Student: The target is a putative pre-16S rRNA nuclease, and its largely helical site mixes nonpolar side chains with acidic and other polar ones. How can a 63-residue minibinder cover the oily parts while satisfying groups that are content in water?

The target sequence: MSDTHKPEPAEGTPPPRYLGLDVGTKRIGIAVSDELGLTAQPVMTLETRRNPREDLRSIARLARRHSVVGIVVGNPLHISGESSPRAAKVQAFAAELGELTGLPIHLWDERLTSREAHQILYEAGHARQEHKELVDQVAATLILQSFLDERGRAGVRLSDL

The starting binder: QKRYVELTERYEDGKLVVTLVVEDLKGRLRRFTTEGMPPEETLRQRRIMKVLAAVLRQLNENQ

Predicted starting complex, target first:
């Protein structure tokens, strides 16, 4: 198709991109959506610092580098849906990140999906202690992918554009 | 050393079947499949398997 009426400036608004986080005490798993905003991609695992402000600044820099419009943070509720002390700490971290970046924060419930991924990795020998970065990246990527999939089902269909 | 990772999708009797094959630390192939699952569970497992394959492939590229 050689229709050039859409080549450049008319498409200066790329699809929205999101950053996905799995916030742990020692490590933060990080994922980002692809250029089409459809597929979550693993990026890295950040080792947490003594000063959590340094972690917030690092994540803010990544959000800017990838031009994200929002940050998705896994909400580690109990399976029952009850809050936990860990969930409260993650929620506070996410709130501070929202204040620092000025970006929307999406707390995302992915209680069961991450457990199943860990079980598969464990059975394949990948969930040993030396593979912690892999586990964190899987968790962050699943959190983000679940968010992207739900947005696609909830209201944004290509036929409506 | 790179480890084997394969994700396949196929239809059997009109039902989607997704299979993930990964190599464990001893070099054995471990197989996970959605065969026999209801459609809703198949789609959920598919998401998990696709993410796992993507991450494991990235780990292979970093070695």
């Amino acid at each position: 198709m050689s229709d050039t009426h859409k080549p450049e400036p008319a498409e200066g608004t790329p699809p929205p991109r999101y950053l996905g986080l799995d916030v742990g005490t020692k490590r933060i798993g990080i994922a980002v959506s692809d250029e089409l905003g459809l597929t979550a991609q693993p990026v890295m695992t950040l080792e947490t610092r003594r000063n959590p402000r340094e972690d917030l600044r690092s994540i803010a820099r990544l959000a800017r580098r990838h031009s994200v419009v929002g940050i998705v943070v896994g909400n580690p509720l109990h399976i029952s849906g009850e809050s936990s002390p860990r969930a409260a700490k993650v929620q506070a971290f996410a709130a501070e990140l929202g204040e620092l970046t000025g970006l929307p924060i999406h707390l995302w419930d992915e209680r069961l999906t991450s457990r199943e991924a860990h079980q598969i990795l464990y059975e394949a020998g990948h969930a040993r202690q030396e593979h912690k970065e892999l586990v964190d990246q899987v968790a962050a990527t699943l959190i983000l992918q679940s968010f992207l999939d739900e947005r696609g089902r909830a209201g944004v269909r290509l036929s409506d554009l | 050393q790179k480890r084997y990772v394969e994700l396949t999708e196929r239809y059997e009797d009109g039902k989607l079947v997704v299979t993930l094959v990964v190599e464990d630390l001893k070099g054995r192939l471990r197989r996970f499949t959605t065969e026999g699952m209801p459609p809703e569970e198949t789609l959920r497992q598919r998401r998990i398997m696709k993410v796992l394959a993507a991450v494991l492939r990235q780990l292979n590229e970093n070695q």

Tutor: We can compare variants with a baseline, the best design so far. None of these binders has been made or assayed, so every structure and binding effect is a prediction.

Student: In the binder's helix, Arg44 forms a salt bridge with target Glu116, and Leu56 rests against target His126 and Leu134. What happens with Arg44 to Gln plus Leu56 to Val?

Tutor: Predicted affinity falls, and no reliable bound structure emerges. Gln gives up the charge and Val has less reach, so either mutation could be responsible.

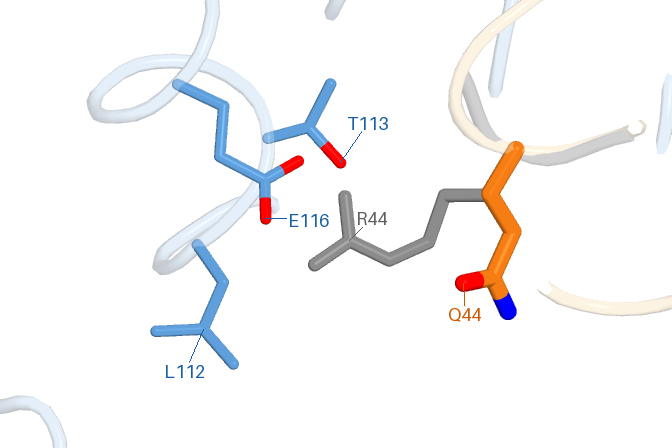
Arg44 to Gln is overlaid on the baseline pose, with the old side chain gray, the new one orange, and target Leu112, Thr113 and Glu116 blue. Here and below, any dashes link polar atoms that lie close in one sampled model; some don't hold up in repeat predictions, and the text doesn't count them.

Student: On the same helix, Val55 sits among target Pro42, Leu134 and Val138. What about Val55 to Asn?

Tutor: This variant is predicted to bind worse. Its placement is uncertain, but an amide among those nonpolar residues would probably shed water without finding replacement hydrogen bonds.

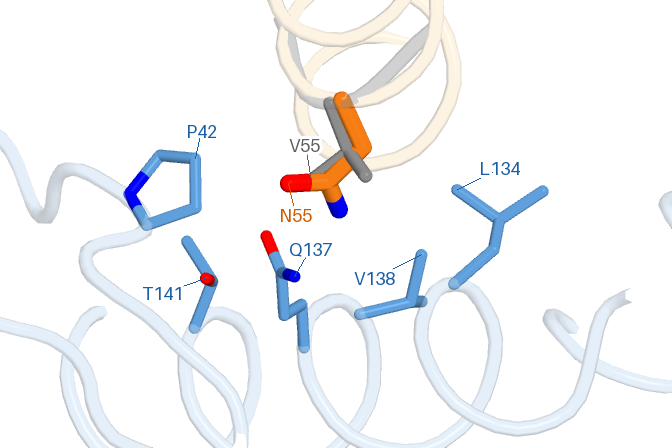
Val55 to Asn is overlaid on the baseline pose near target Pro42, Leu134 and Val138.

Student: Binder Asp24, on a strand, touches target Ala124, and Leu25, in the following loop, touches target Gly125 and His131. How do Asp24 to Asn and Leu25 to Val fare?

Tutor: Predicted affinity is about the same, so neither is kept. Asn still meets Ala124, while Val only grazes Ala124 and Gly125. Binder Ile48 gains contact with target Leu142, and binder Arg30 loses its hydrogen bond to the target's Glu123 backbone. These changes may offset one another.

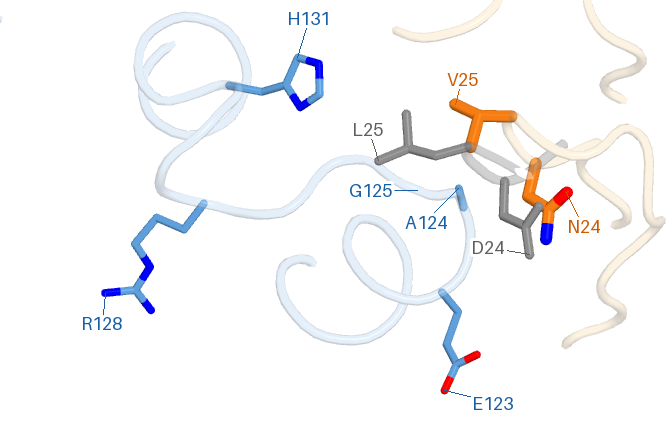
Asp24 to Asn and Leu25 to Val appear with target Ala124, Gly125 and His131.

Student: Gln45, in the binder's helix, hydrogen-bonds to target Glu116. What does Gln45 to Glu do?

Tutor: Predicted binding is weaker, with no dependable pose. The shape hardly changes, but a hydrogen-bond donor becomes a carboxylate, which would likely repel Glu116.

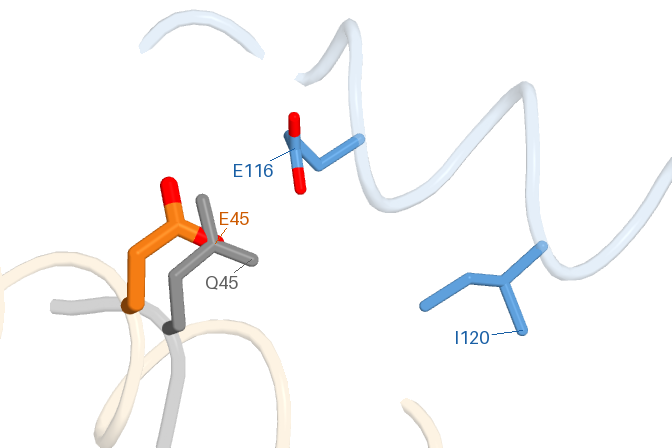
Gln45 to Glu is shown with target Glu116 and Ile120.

Student: Suppose we combine Leu25 to Phe, beside target Gly125 and His131, with Val55 to Tyr, against target Pro42, Leu134 and Val138?

Tutor: Predicted affinity decreases, and the binder cannot be placed with confidence. Tyr may be too bulky for the space Val fills, though Phe could also contribute.

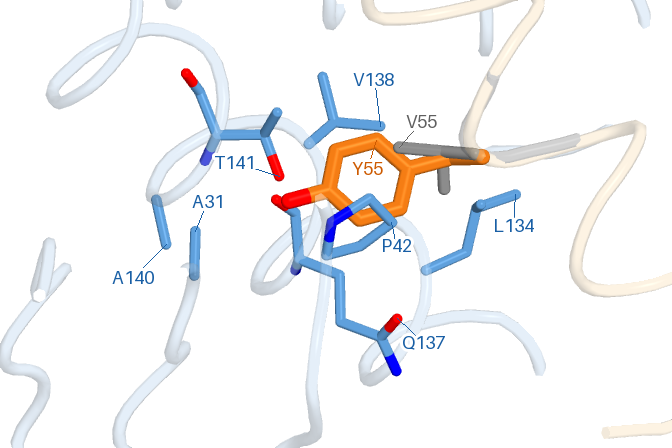
Val55 to Tyr is laid onto the baseline pose among target Pro42, Leu134 and Val138.

Student: In the binder's helix, Arg47 lies along target Gln145 and Ser146 and pairs with Asp149, while Gln58 touches target Pro42. What about Arg47 to Phe with Gln58 to Trp?

Tutor: The pair is predicted to bind worse, and its contacts are unresolved. Losing the salt bridge is a plausible cost, but we cannot separate that from adding the large Trp ring.

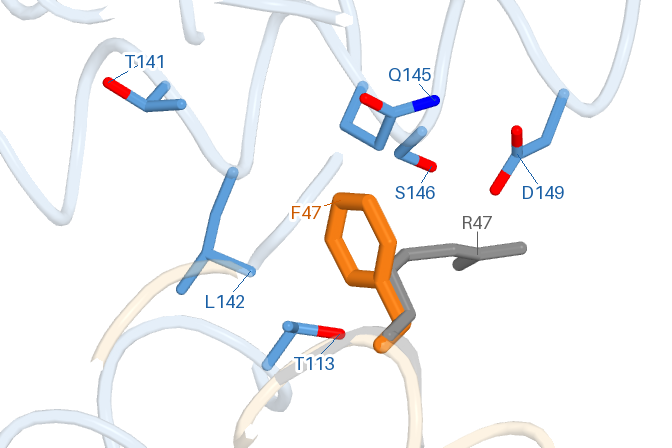
Arg47 to Phe is overlaid on the baseline pose beside target Gln145, Ser146 and Asp149.

Student: On the binder's second strand, Val22 just brushes target Ala124, and Asp24 rests on it. What follows from Val22 to Ile and Asp24 to Ile?

Tutor: Predicted binding weakens. No trustworthy pose is available to explain why. Asn was tolerated at position 24, so that spot may prefer a small polar residue.

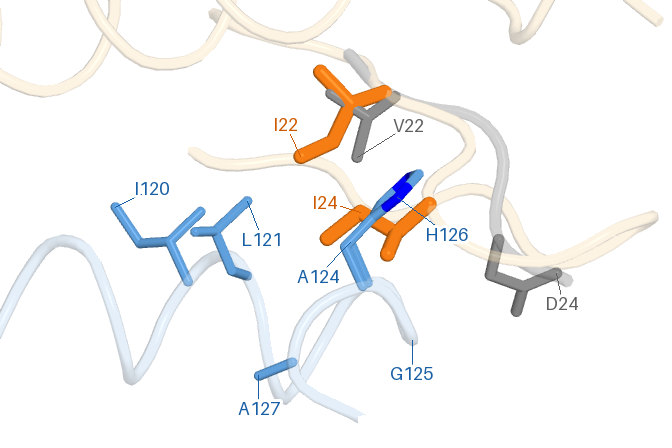
Val22 to Ile and Asp24 to Ile are laid onto the baseline pose near target Ala124, Gly125 and His126.

Student: Back to binder Gln58, which touches only target Pro42. What does Gln58 to Phe do alone?

Tutor: Predicted affinity rises, and this becomes the baseline. Phe keeps Pro42 and also reaches target Val43 and Gln137, so the ring probably buries more surface. The pose shifts, costing the binder its Arg30 hydrogen bond, the packing of Arg47 on target Asp149, and that of Leu52 on target Leu121.

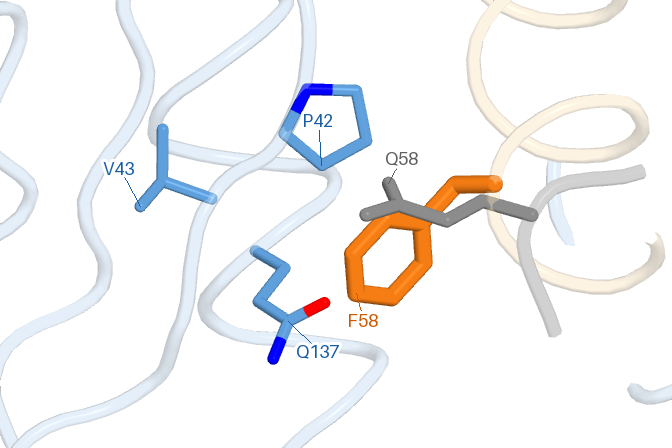
Gln58 to Phe is shown with target Pro42, Val43 and Gln137.

Student: In this baseline, binder Val51 sits mid-helix among target Ile120, Thr141, Leu142 and Gln145. How about Val51 to Phe?

Tutor: Predicted affinity falls sharply, leaving no credible bound arrangement. Val appears closely enclosed, and a ring there would likely push the helix away from the target.

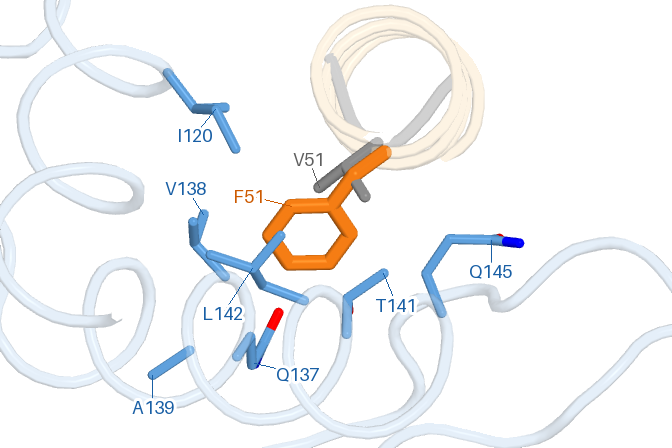
Val51 to Phe is overlaid on the baseline pose among target Ile120, Thr141, Leu142 and Gln145.

Student: Binder Arg3, in a loop, hydrogen-bonds to the backbone of target Ala124, and binder Arg47 still lies on target Gln145 and Ser146. What about Arg3 to Pro plus Arg47 to Gln?

Tutor: Predicted binding is far weaker, and the pose is uncertain. Pro cannot donate a hydrogen bond, and each mutation removes a positive charge facing a site with several acids. Either or both could matter.

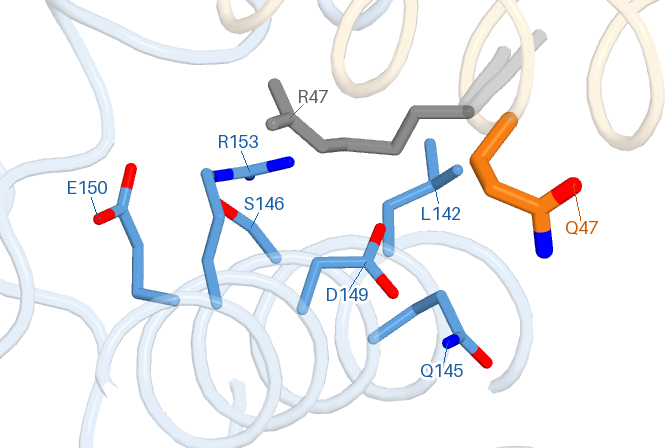
Arg47 to Gln appears with target Gln145, Ser146 and Asp149.

Student: And Arg47 to Asp alone, at that same contact with target Gln145 and Ser146?

Tutor: It is predicted to bind much worse. The new contacts are unknown, but Asp is short and would bring negative charge near target Asp149 and Glu150, suggesting both lost packing and repulsion.

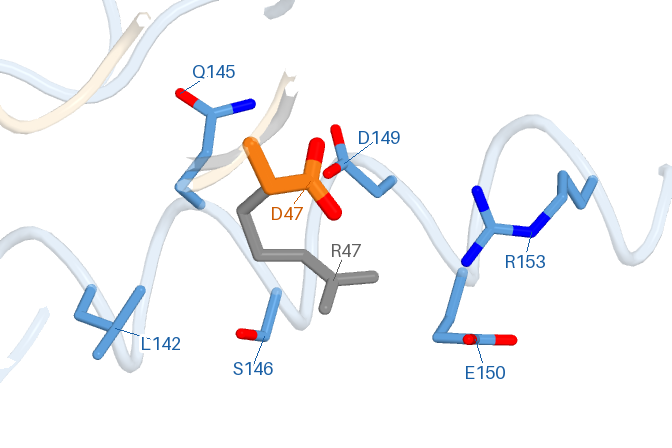
Arg47 to Asp is laid onto the baseline pose near target Gln145, Asp149 and Glu150.

Student: In the binder's helix, Leu43 has no consistent partner, and Lys50 touches target Thr39. What comes of Leu43 to Arg with Lys50 to Arg?

Tutor: Predicted affinity increases, and both join the baseline. Local contacts don't explain it: Arg43 is near the like charge of target Arg153, and Arg50 only skims Thr39. The benefit may come from a shift in pose, which adds a backbone hydrogen bond between binder Glu23 and target His126, restores the binder's Arg30 bond, and brings binder Phe32 onto target Ala124. Neither mutation can take sole credit.

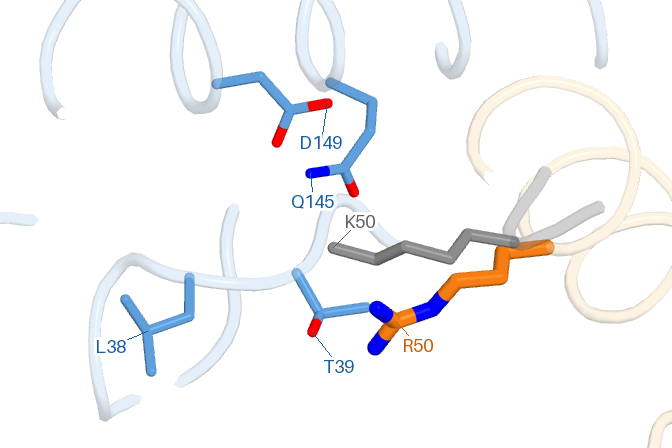
Lys50 to Arg is shown with target Leu38, Thr39 and Gln145.

Student: Binder Leu25 now grazes target Gly125, His126 and Glu130, while Leu52, in the helix, meets target Ile120, Leu121 and Val138. What about Leu25 to Trp and Leu52 to Tyr?

Tutor: Predicted affinity decreases. Trp lies on Gly125 and hydrogen-bonds to its backbone, while Tyr contacts target Ile120, Leu121 and Leu134 and bonds to His126. Binder Arg3 also bonds to His126, but binder Glu23 loses its bond there. The new bonds may not repay the cost of fitting larger, more polar side chains.

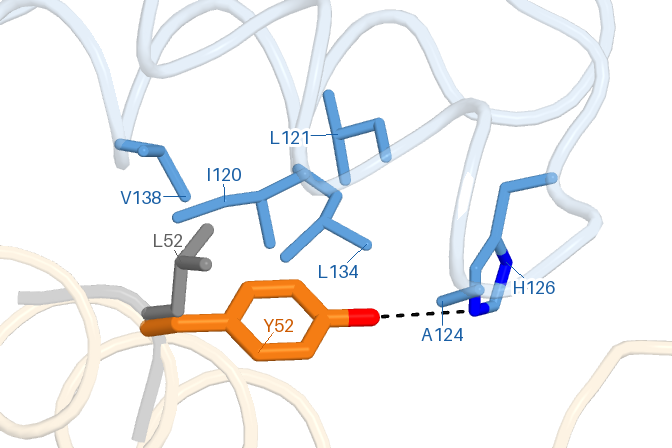
Leu52 to Tyr appears with target Ile120, Leu121, His126 and Leu134.

Student: Binder Val51 currently touches target Val138, Thr141, Leu142 and Gln145. What does Val51 to Leu do?

Tutor: Predicted binding is much weaker, with no reliable placement. Leu adds just one carbon and moves the branch outward. Together with the Phe result, this suggests a tight space where being nonpolar is not enough.

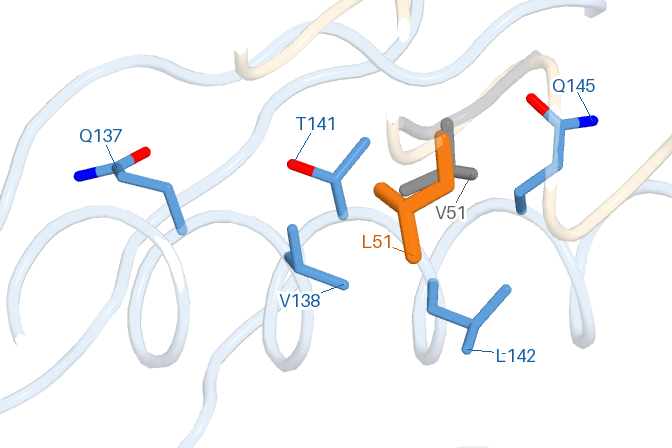
Val51 to Leu is overlaid on the baseline pose among target Val138, Thr141, Leu142 and Gln145.

Student: Binder Arg47 now lies along target Leu142, Gln145 and Ser146, with salt bridges to Asp149 and Glu150. How does Arg47 to Glu fare?

Tutor: Predicted affinity falls steeply. The pose is unresolved, but reversing the charge probably turns attraction into repulsion. Glu's extra length over Asp does not rescue an acid here.

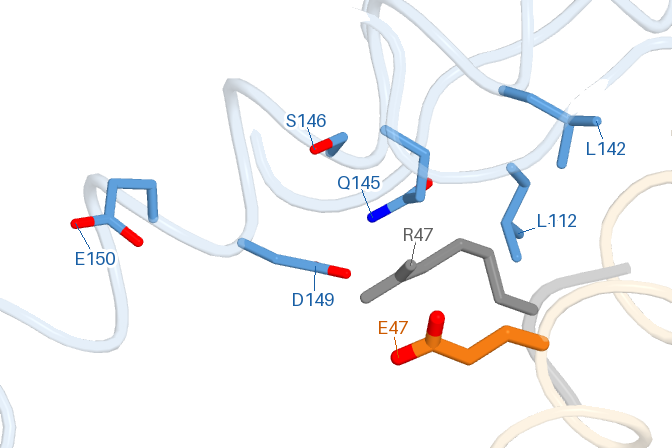
Arg47 to Glu is shown with target Gln145, Asp149 and Glu150.

Student: Phe32, on the binder's third strand, rests against target Glu123 and Ala124. What about Phe32 to Lys?

Tutor: Predicted binding is stronger, and Lys is carried forward. It forms a salt bridge with Glu123, likely suiting that acid better than a ring does. The pose also shifts: binder Arg47 pairs with target Glu116 and stops packing against Asp149, binder Arg3 bonds to the target's Ala124 backbone, and binder Glu23 and Arg30 lose their hydrogen bonds.

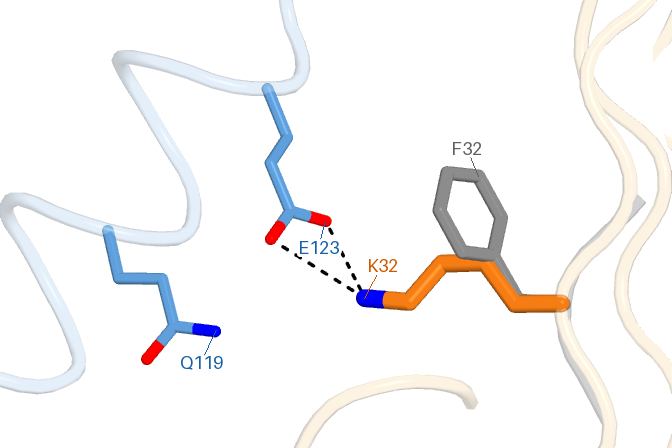
Phe32 to Lys appears with target Gln119 and Glu123, the old binder laid onto the new pose.

Student: Binder Val22 has no steady target partner in this baseline. What does Val22 to Ile do alone?

Tutor: Predicted affinity is essentially unchanged, so Val stays. Ile makes only glancing contact with target Glu123. This hints that Asp24 to Ile caused the earlier pair's loss, although the baseline differs.

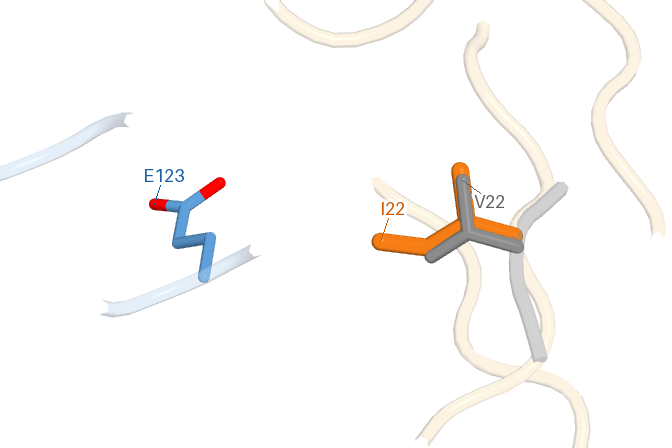
Val22 to Ile is shown with target Glu123.

Student: Which design is best overall?

Tutor: The one carrying Phe32 to Lys, Leu43 to Arg, Lys50 to Arg and Gln58 to Phe. It is predicted to bind far better than the start, and its interface is modelled with confidence.

Its sequence: QKRYVELTERYEDGKLVVTLVVEDLKGRLRRKTTEGMPPEETRRQRRIMRVLAAVLRFLNENQ

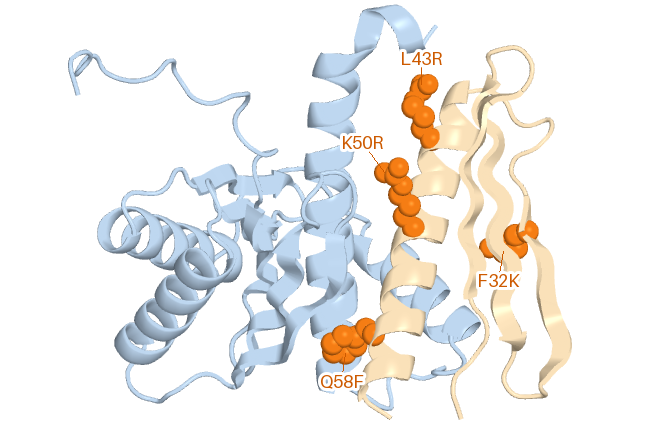
The final complex shows the target in pale blue and the binder in pale orange, with side chains that differ from the start as orange spheres.

Student: So what does this target want from a binder?

Tutor: The predictions favor a helix with a closely fitted nonpolar face. Binder Ile48, Val51 and Leu52 gather around target Ile120, while Val55 and Leu59 meet target Val138 and Leu134. Positions 51 and 55 do best with compact Val, and position 58 has room for Phe against target Pro42, Val43 and Gln137.

Around that face, they favor positive side chains: binder Lys32 for target Glu123, and Arg44 and Arg47 for target Glu116. Binder Arg43 and Arg50 are supported only as a pair. The predictions argue against acids at 45 or 47, larger residues at 51 and a polar residue at 55, and against assuming that extra hydrogen bonds make a better design.